Mutating an antibody Fv against ComK

The target was the ComK protein from Anaerococcus, possibly a single domain of it: MDKVVAILPTIIKGVGIGCEVYTNKKVFVDRRSCEVFLKHMACERSISVKLMHKNIREILKVSRNLPYCIDAFNVFFPFKINQTENDDFRRGFVNCYYVRDIKNSTIILKNGMTLSSLNRDRALKNNFNNASKIMYMKFARDMAKMRRSMDFIDEIAL

The starting Fv, numbered sequentially along each chain, was: VH: QVQLQQSGPELVKPGASVKMSCKASGYNISYHAIGWVKQRTGQGLEWIGEIYPLSGNIYYNEKFKDKATLTADKSSNTAYMQLSSLTSEDSAVYFCARFKSINAYALLYWGQGTTVTVSS VL: DIELTQSPASLSASVGETVTITCRASGNIGGYLAWYQQKQGKSPQLLVYKGKKSADGVPSRFSGSGSGTQYSLKINSLQPEDFGSYYCQHRYLSEPYTFGGGTKLEIK

Co-folded model of the target and the binder:
């Protein structure tokens, strides 16, 4: 799968609420809501979203606006797009790895894409900072695991 | 800064075609749709269509689907509109414009306009 | 097939007055409405998007409001530079762009 940059809610005529998936190369529509699509990405890597969010709540000490951590470079945070009580249509998700800047209720991405939010800058920056913390922790754990594997290889190398 | 620079005015004869340009600077044209708007003297704004270079999608107002052809050249960061079979009804100012963001369906950045005059 | 009915078609007002321009949609547009100002011989400029969000650099005297099918642009304490034409516009997802017919604001 191409690198997913953003996942936005959409209405599919005759189907209901799905999502638009923006990658570094293309845009496509999926019949699943944004969060169901994220759960699918997690399931492809044998990750339980329920367990993932439990661990993230403990690390961040927050209960709302939790990021989705698929892997070290695929951590997605929510942002408000629509004023509605329907959670499937209210929020979009953006890959924090691709965020360059946040200003004027706009998320500016490294590839030049921009995304408008109903959140104020402080709320957007808070969600971004939480996702970034999870991203750096995941990266550090992955590097520690890689070092242990290399040390093992060094121990048995002839 | 995002800027859209349009080509200069065109004086053309009925039945001819004209191709105008909209050169983008300050961003990569691939990632944002560019729309085109017609305005006749003393008249309101009419939507012609849009092109989204990343996906290749082009959407035309039904009124203009046989009149206008939208293209984009990613390497020169330029969008184009060709108008065919010109009549006096096509005499207007034509604007290119870009959305504020991917998901804010409002035109924030506008070119200065290209005036087309079809003289008989 | 959303149609926008903009009123009034023209309006005369004095500097310092407060004016309101309205835009009515033929169906619910969910707040996906923008307002533009166009001065004579110039390109349109975005004032308001999503019904009530001000574009960057737009003076606070311009404000948008409304929901569903009924939207308004309010200009408090009119300034000489505010004369010109005003347009509402709707677009959501891949729906066709729809412009209102315009309101010409003339300073008395």

All structures and effects on binding described here came from computation rather than experiment.

The first mutant combined VH Y31G, H32Y and G56D. Tyr31 had rested against target Asn111 and Met113, His32 had grazed target Gly112 to Thr114, and Gly56 had made no consistent contact. The combination was predicted to be strongly deleterious. No reliable binding pose emerged, and no single mutation could be blamed. The starting design remained the baseline.

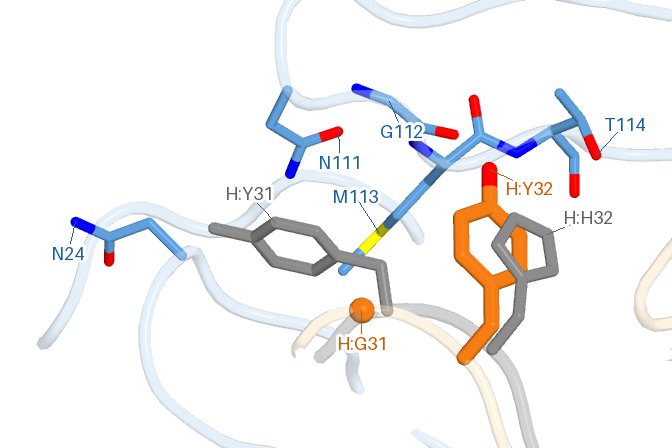
VH Y31G and H32Y laid onto the starting pose near target Asn111 to Thr114, with old side chains gray, new ones orange and target residues blue. In every panel, a dashed line is a polar contact in that particular model; the description keeps to bonds found in a majority of the models.

VL L93S replaced a CDR-L3 leucine that only brushed target Thr10, Ile11 and Glu20. It was predicted to be beneficial and became the baseline. Ser93 hydrogen-bonded to Thr10, and VL Lys50 gained a bond to target Asn82. A small hydroxyl probably used this partly polar spot better than a loosely placed leucine.

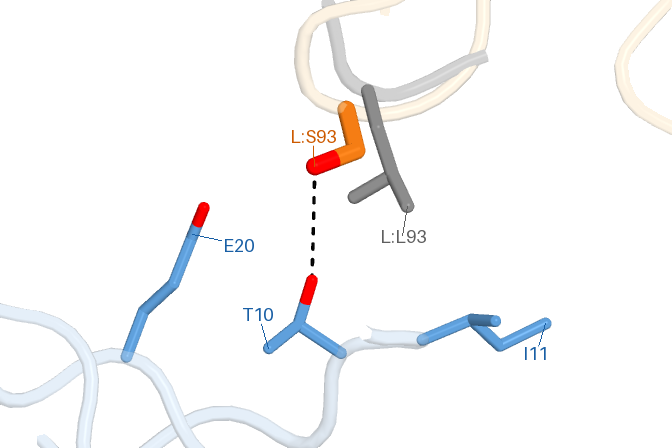
VL L93S beside target Thr10, Ile11 and Glu20.

VH L54G removed a CDR-H2 side chain that lay against target Lys25 and Lys26. The predicted effect was severely deleterious, and the model could not place the Fv with confidence. Glycine offers no side chain for packing and loosens a loop, and either might have mattered.

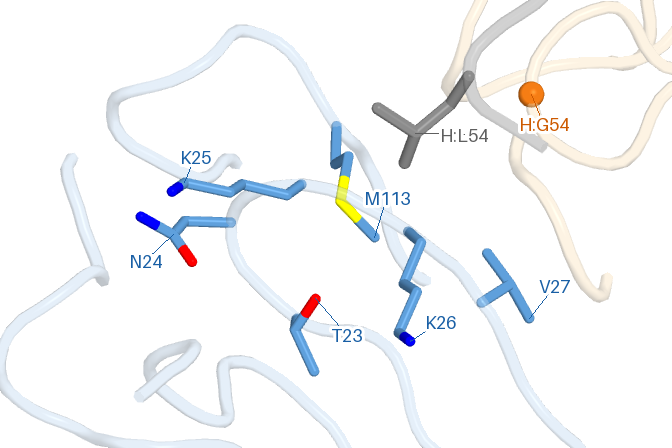
VH L54G near target Asn24, Lys25 and Lys26.

VL D56K reversed the charge of a CDR-L2 aspartate that hydrogen-bonded to and leaned on target Asn104. This was predicted to be highly deleterious. Lys56 hardly reached Asn104, perhaps because lysine is longer and cannot accept a hydrogen bond as aspartate can.

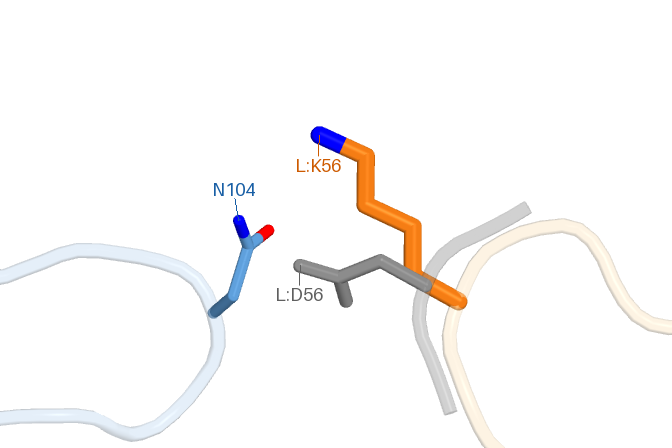
VL D56K beside target Asn104.

VH I102Q altered a CDR-H3 residue that nestled against target Leu8, Tyr22 and Leu115 and shared a backbone hydrogen bond with target Thr114. The mutant was predicted to be strongly deleterious. Gln102 kept the backbone bond and touched Tyr22 and target Met113, but lost both leucines. Hydrogen bonds from VH Lys100 to target Thr106 and Thr114, and from VL Lys50 to target Asn82, also disappeared. A polar amide was probably a poor match for this hydrophobic patch.

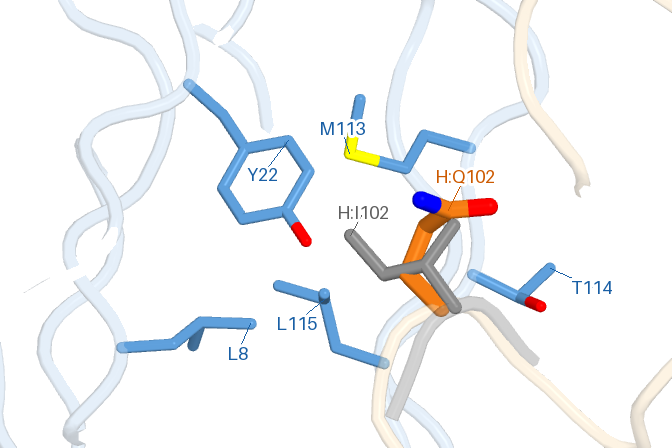
VH I102Q among target Leu8, Tyr22, Met113 and Leu115.

VH N103L changed the neighbouring asparagine, which sat against target Ser116 and hydrogen-bonded to its backbone. The prediction was sharply deleterious, with no dependable pose. Leucine is similar in size but has no polar side-chain atoms, so losing that bond was the likely cause.

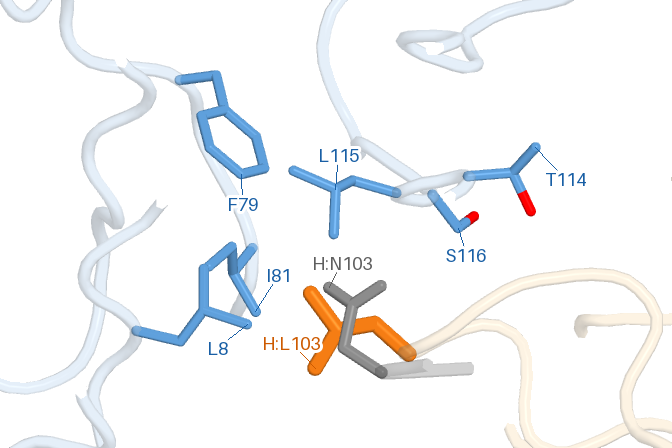
VH N103L near target Leu115 and Ser116.

VH Y31S shortened the CDR-H1 tyrosine that contacted target Asn111 and Met113. Predicted to be beneficial, it joined VL L93S in the baseline. Ser31 lay against target Gly112 and Met113, suggesting that a small residue could settle closer to this turn than a bulky ring.

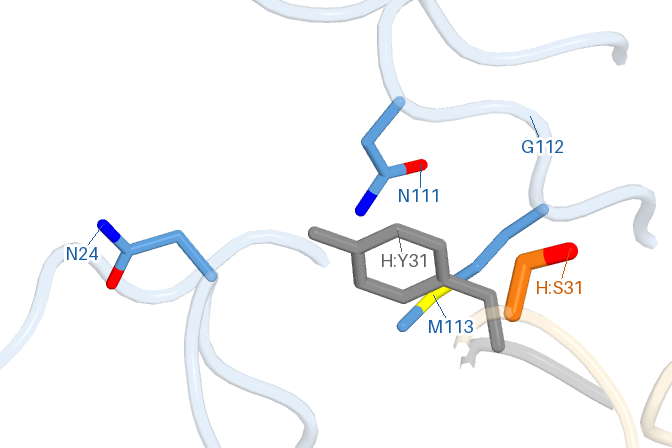
VH Y31S beside target Asn111, Gly112 and Met113.

The next mutant carried VH S101I and Y105E with VL Y32R. Ser101 had touched target Thr114 and Leu115 and hydrogen-bonded to target Ser116. Tyr105 had skimmed target Glu20, and Tyr32 had bonded to target Asn82. Together the mutations were predicted to be very deleterious, and the pose became uncertain. Losing the hydroxyls or placing a negative charge near Glu20 could have contributed, but these effects were not separated.

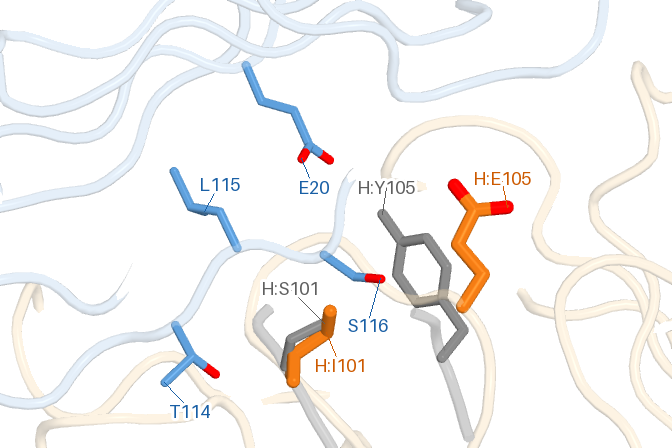
VH S101I and Y105E with target Glu20 and Thr114 to Ser116.

VL S93L restored leucine where serine was by then hydrogen-bonding to target Thr10 and Glu20. The reversion was predicted to be deleterious, so serine stayed. Leu93 rested on target Thr10 and Ile11, which in this setting apparently did not repay the lost bonds.

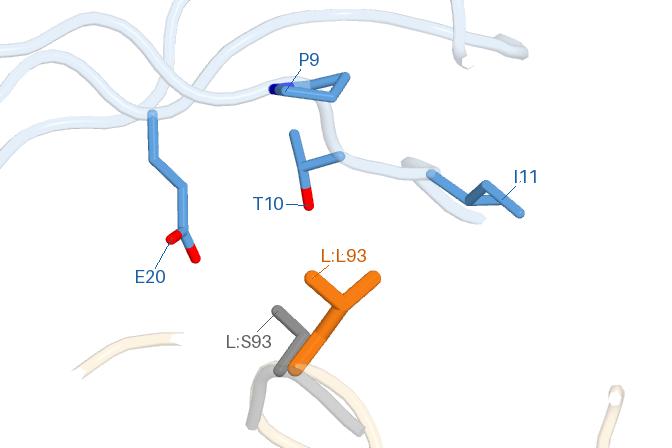
VL S93L near target Thr10, Ile11 and Glu20.

VL Y92L replaced a CDR-L3 tyrosine that leaned on target Phe89. It entered the baseline after being predicted to be beneficial. Leu92 met target Ile11 instead, and several VH contacts shifted. His32 reached target Thr114, Ser55 displaced Leu54 at target Lys26, and Tyr105 hydrogen-bonded to target Glu20, while Lys100 lost its backbone bond to Thr114. The benefit may therefore have come from a slight reseating of the whole Fv.

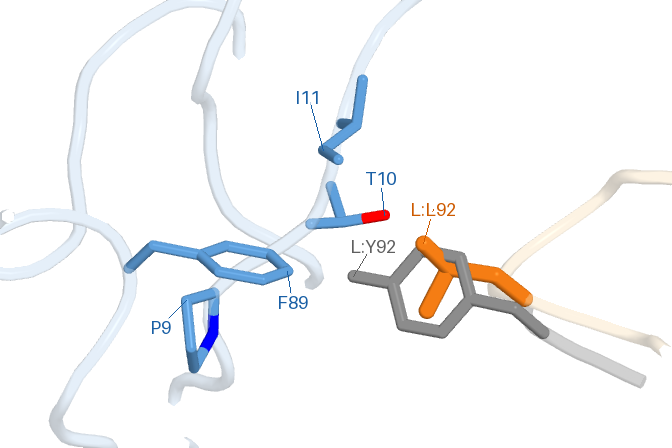
VL Y92L with target Ile11 and Phe89.

VH S101G stripped the side chain from the serine that contacted target Thr114 and Leu115 and bonded to target Ser116. A strongly deleterious effect was predicted. Gly101 only grazed Thr114, and VH His32 lost that residue, although VH Asn103 picked up Leu115. The hydroxyl and its close fit probably helped fasten CDR-H3 to this strand.

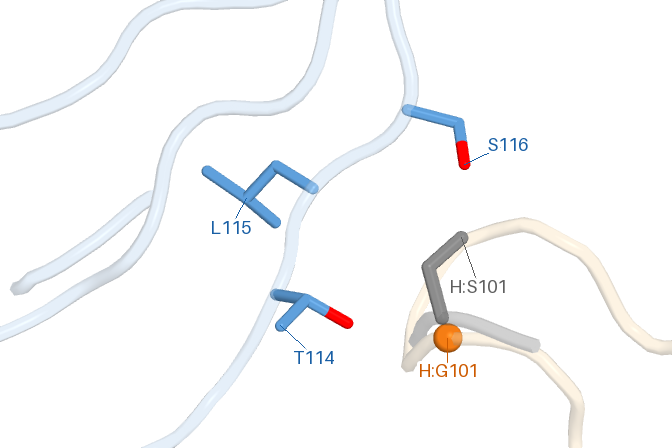
VH S101G beside target Thr114, Leu115 and Ser116.

VH S31G was then combined with VL Y32A and L92Y. Ser31 had contacted target Gly112 and Met113, Tyr32 had bonded to target Asn82 and lain against it and Phe89, and Leu92 had touched target Ile11. This mutant was predicted to be highly deleterious. Gly31 kept only faint contact with target Asn111 and Met113, and neither Ala32 nor Tyr92 engaged the target consistently. The damage may have been shared among all these sites.

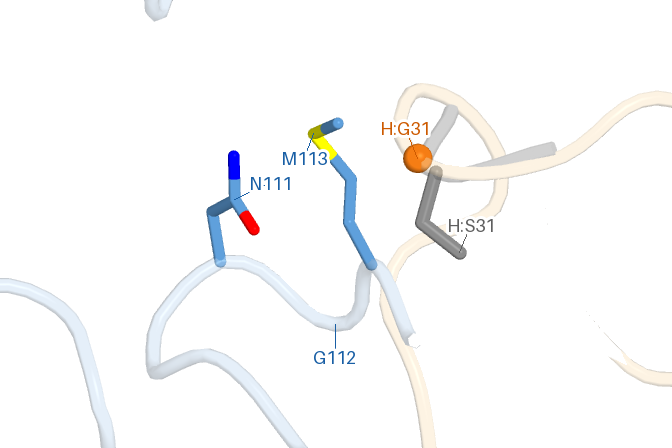
VH S31G near target Asn111, Gly112 and Met113.

VH N103L was tried again on the updated baseline, where Asn103 still touched target Ser116 and bonded to its backbone. Once more it was predicted to be severely deleterious and gave no trustworthy pose. The repeat supported the inference that this position needed a polar group.

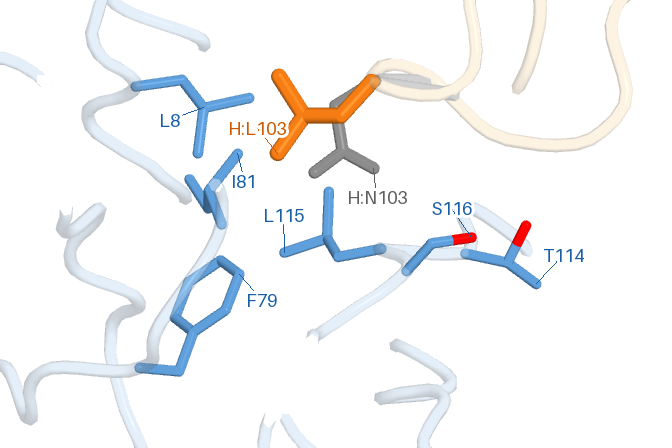
VH N103L with target Phe79, Ile81, Leu115 and Ser116.

Another mutant joined VH Y52F and S101T with VL S93L. Tyr52 had rested on target Tyr22 and Val27, Ser101 had held target Thr114 to Ser116, and Ser93 had hydrogen-bonded to target Thr10 and Glu20. The set was predicted to be beneficial and became the baseline. Phe52 kept the same partners, while Thr101 retained the Ser116 bond and added packing there. Leu93 now lay against target Glu20, Val27 and Val29, with its backbone bonded to Glu20. VH Asn57 gained a bond to the Val27 backbone, and VH Tyr105 bonded to Tyr22 and packed against Glu20. VH Leu54 left target Lys25, and VL Leu92 slipped from target Ile11. No mutation could be credited alone, but the new partners of Leu93 might explain why it was accommodated here after being disfavored earlier.

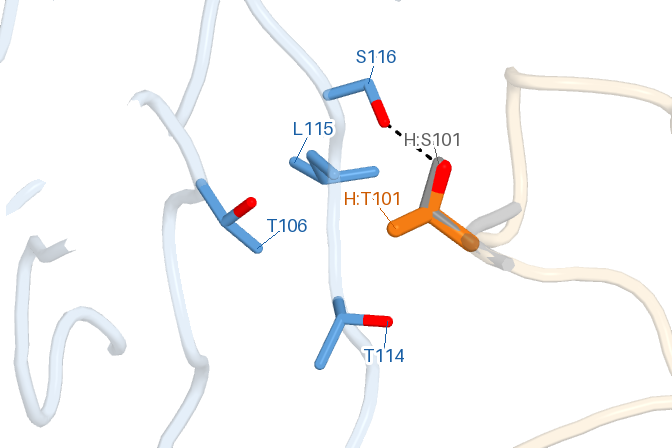
VH S101T with target Thr106, Thr114, Leu115 and Ser116.

VH S31G and T101S were next combined with VL L92G. Ser31 had touched target Gly112 and Met113 and bonded to the Gly112 backbone. Thr101 had covered target Thr114 to Ser116, and Leu92 had just brushed target Thr10, Ile11 and Glu20. The mutant was predicted to be strongly deleterious. Gly31 scarcely met Met113, Gly92 made no lasting contact, and Ser101 kept its Ser116 bond with less packing. VH His32 traded contact with Met113 for a bond to the Gly112 backbone, while VH Asn57 lost its bond to target Val27 and VH Tyr105 its packing on Glu20. Trimming several side chains at once probably loosened the fit.

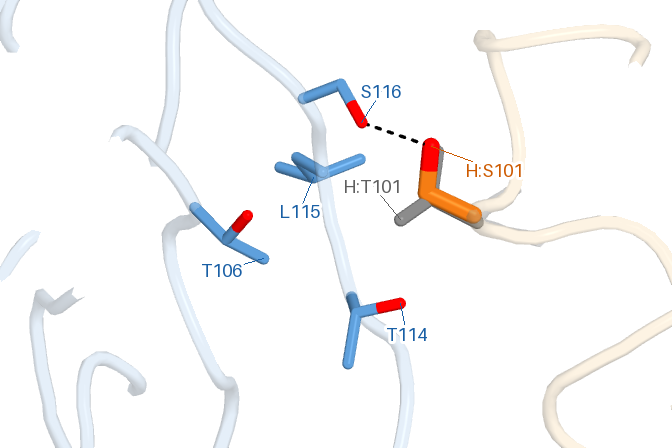
VH T101S beside target Thr114, Leu115 and Ser116.

The best design was thus the baseline carrying VH Y31S, Y52F and S101T and VL Y92L, with VL position 93 back at leucine. It had a confidently modelled interface and was predicted to bind far better than the start.

Its sequence was: VH: QVQLQQSGPELVKPGASVKMSCKASGYNISSHAIGWVKQRTGQGLEWIGEIFPLSGNIYYNEKFKDKATLTADKSSNTAYMQLSSLTSEDSAVYFCARFKTINAYALLYWGQGTTVTVSS VL: DIELTQSPASLSASVGETVTITCRASGNIGGYLAWYQQKQGKSPQLLVYKGKKSADGVPSRFSGSGSGTQYSLKINSLQPEDFGSYYCQHRLLSEPYTFGGGTKLEIK

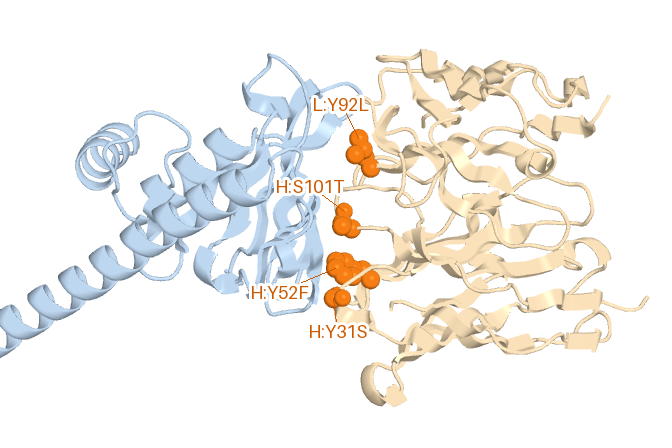
The whole final complex, with the target pale blue, the binder pale orange and side chains that differ from the start as orange spheres.

The predictions favored a binder centred on CDR-H3 against the target strand from Met113 to Ser116. This called for a small hydroxyl-bearing residue at VH 101, hydrophobic isoleucine at VH 102 near target Tyr22 and Leu115, and polar asparagine at VH 103 for the Ser116 backbone. Around that core, they favored serine over tyrosine at VH 31 and leucine over tyrosine at VL 92. Aromatic residues remained at VH 52, against target Tyr22 and Val27, and at VL 32, against target Asn82 and Phe89. The choice between serine and leucine at VL 93 appeared to depend on the other mutations present.

The clearest things to avoid, by prediction, were glycine at VH 54 or 101, glutamine at VH 102, leucine at VH 103 and lysine at VL 56, although Asp56 was not among the final contacts. Glycine at VH 31 was also suspect, but it appeared only alongside other mutations.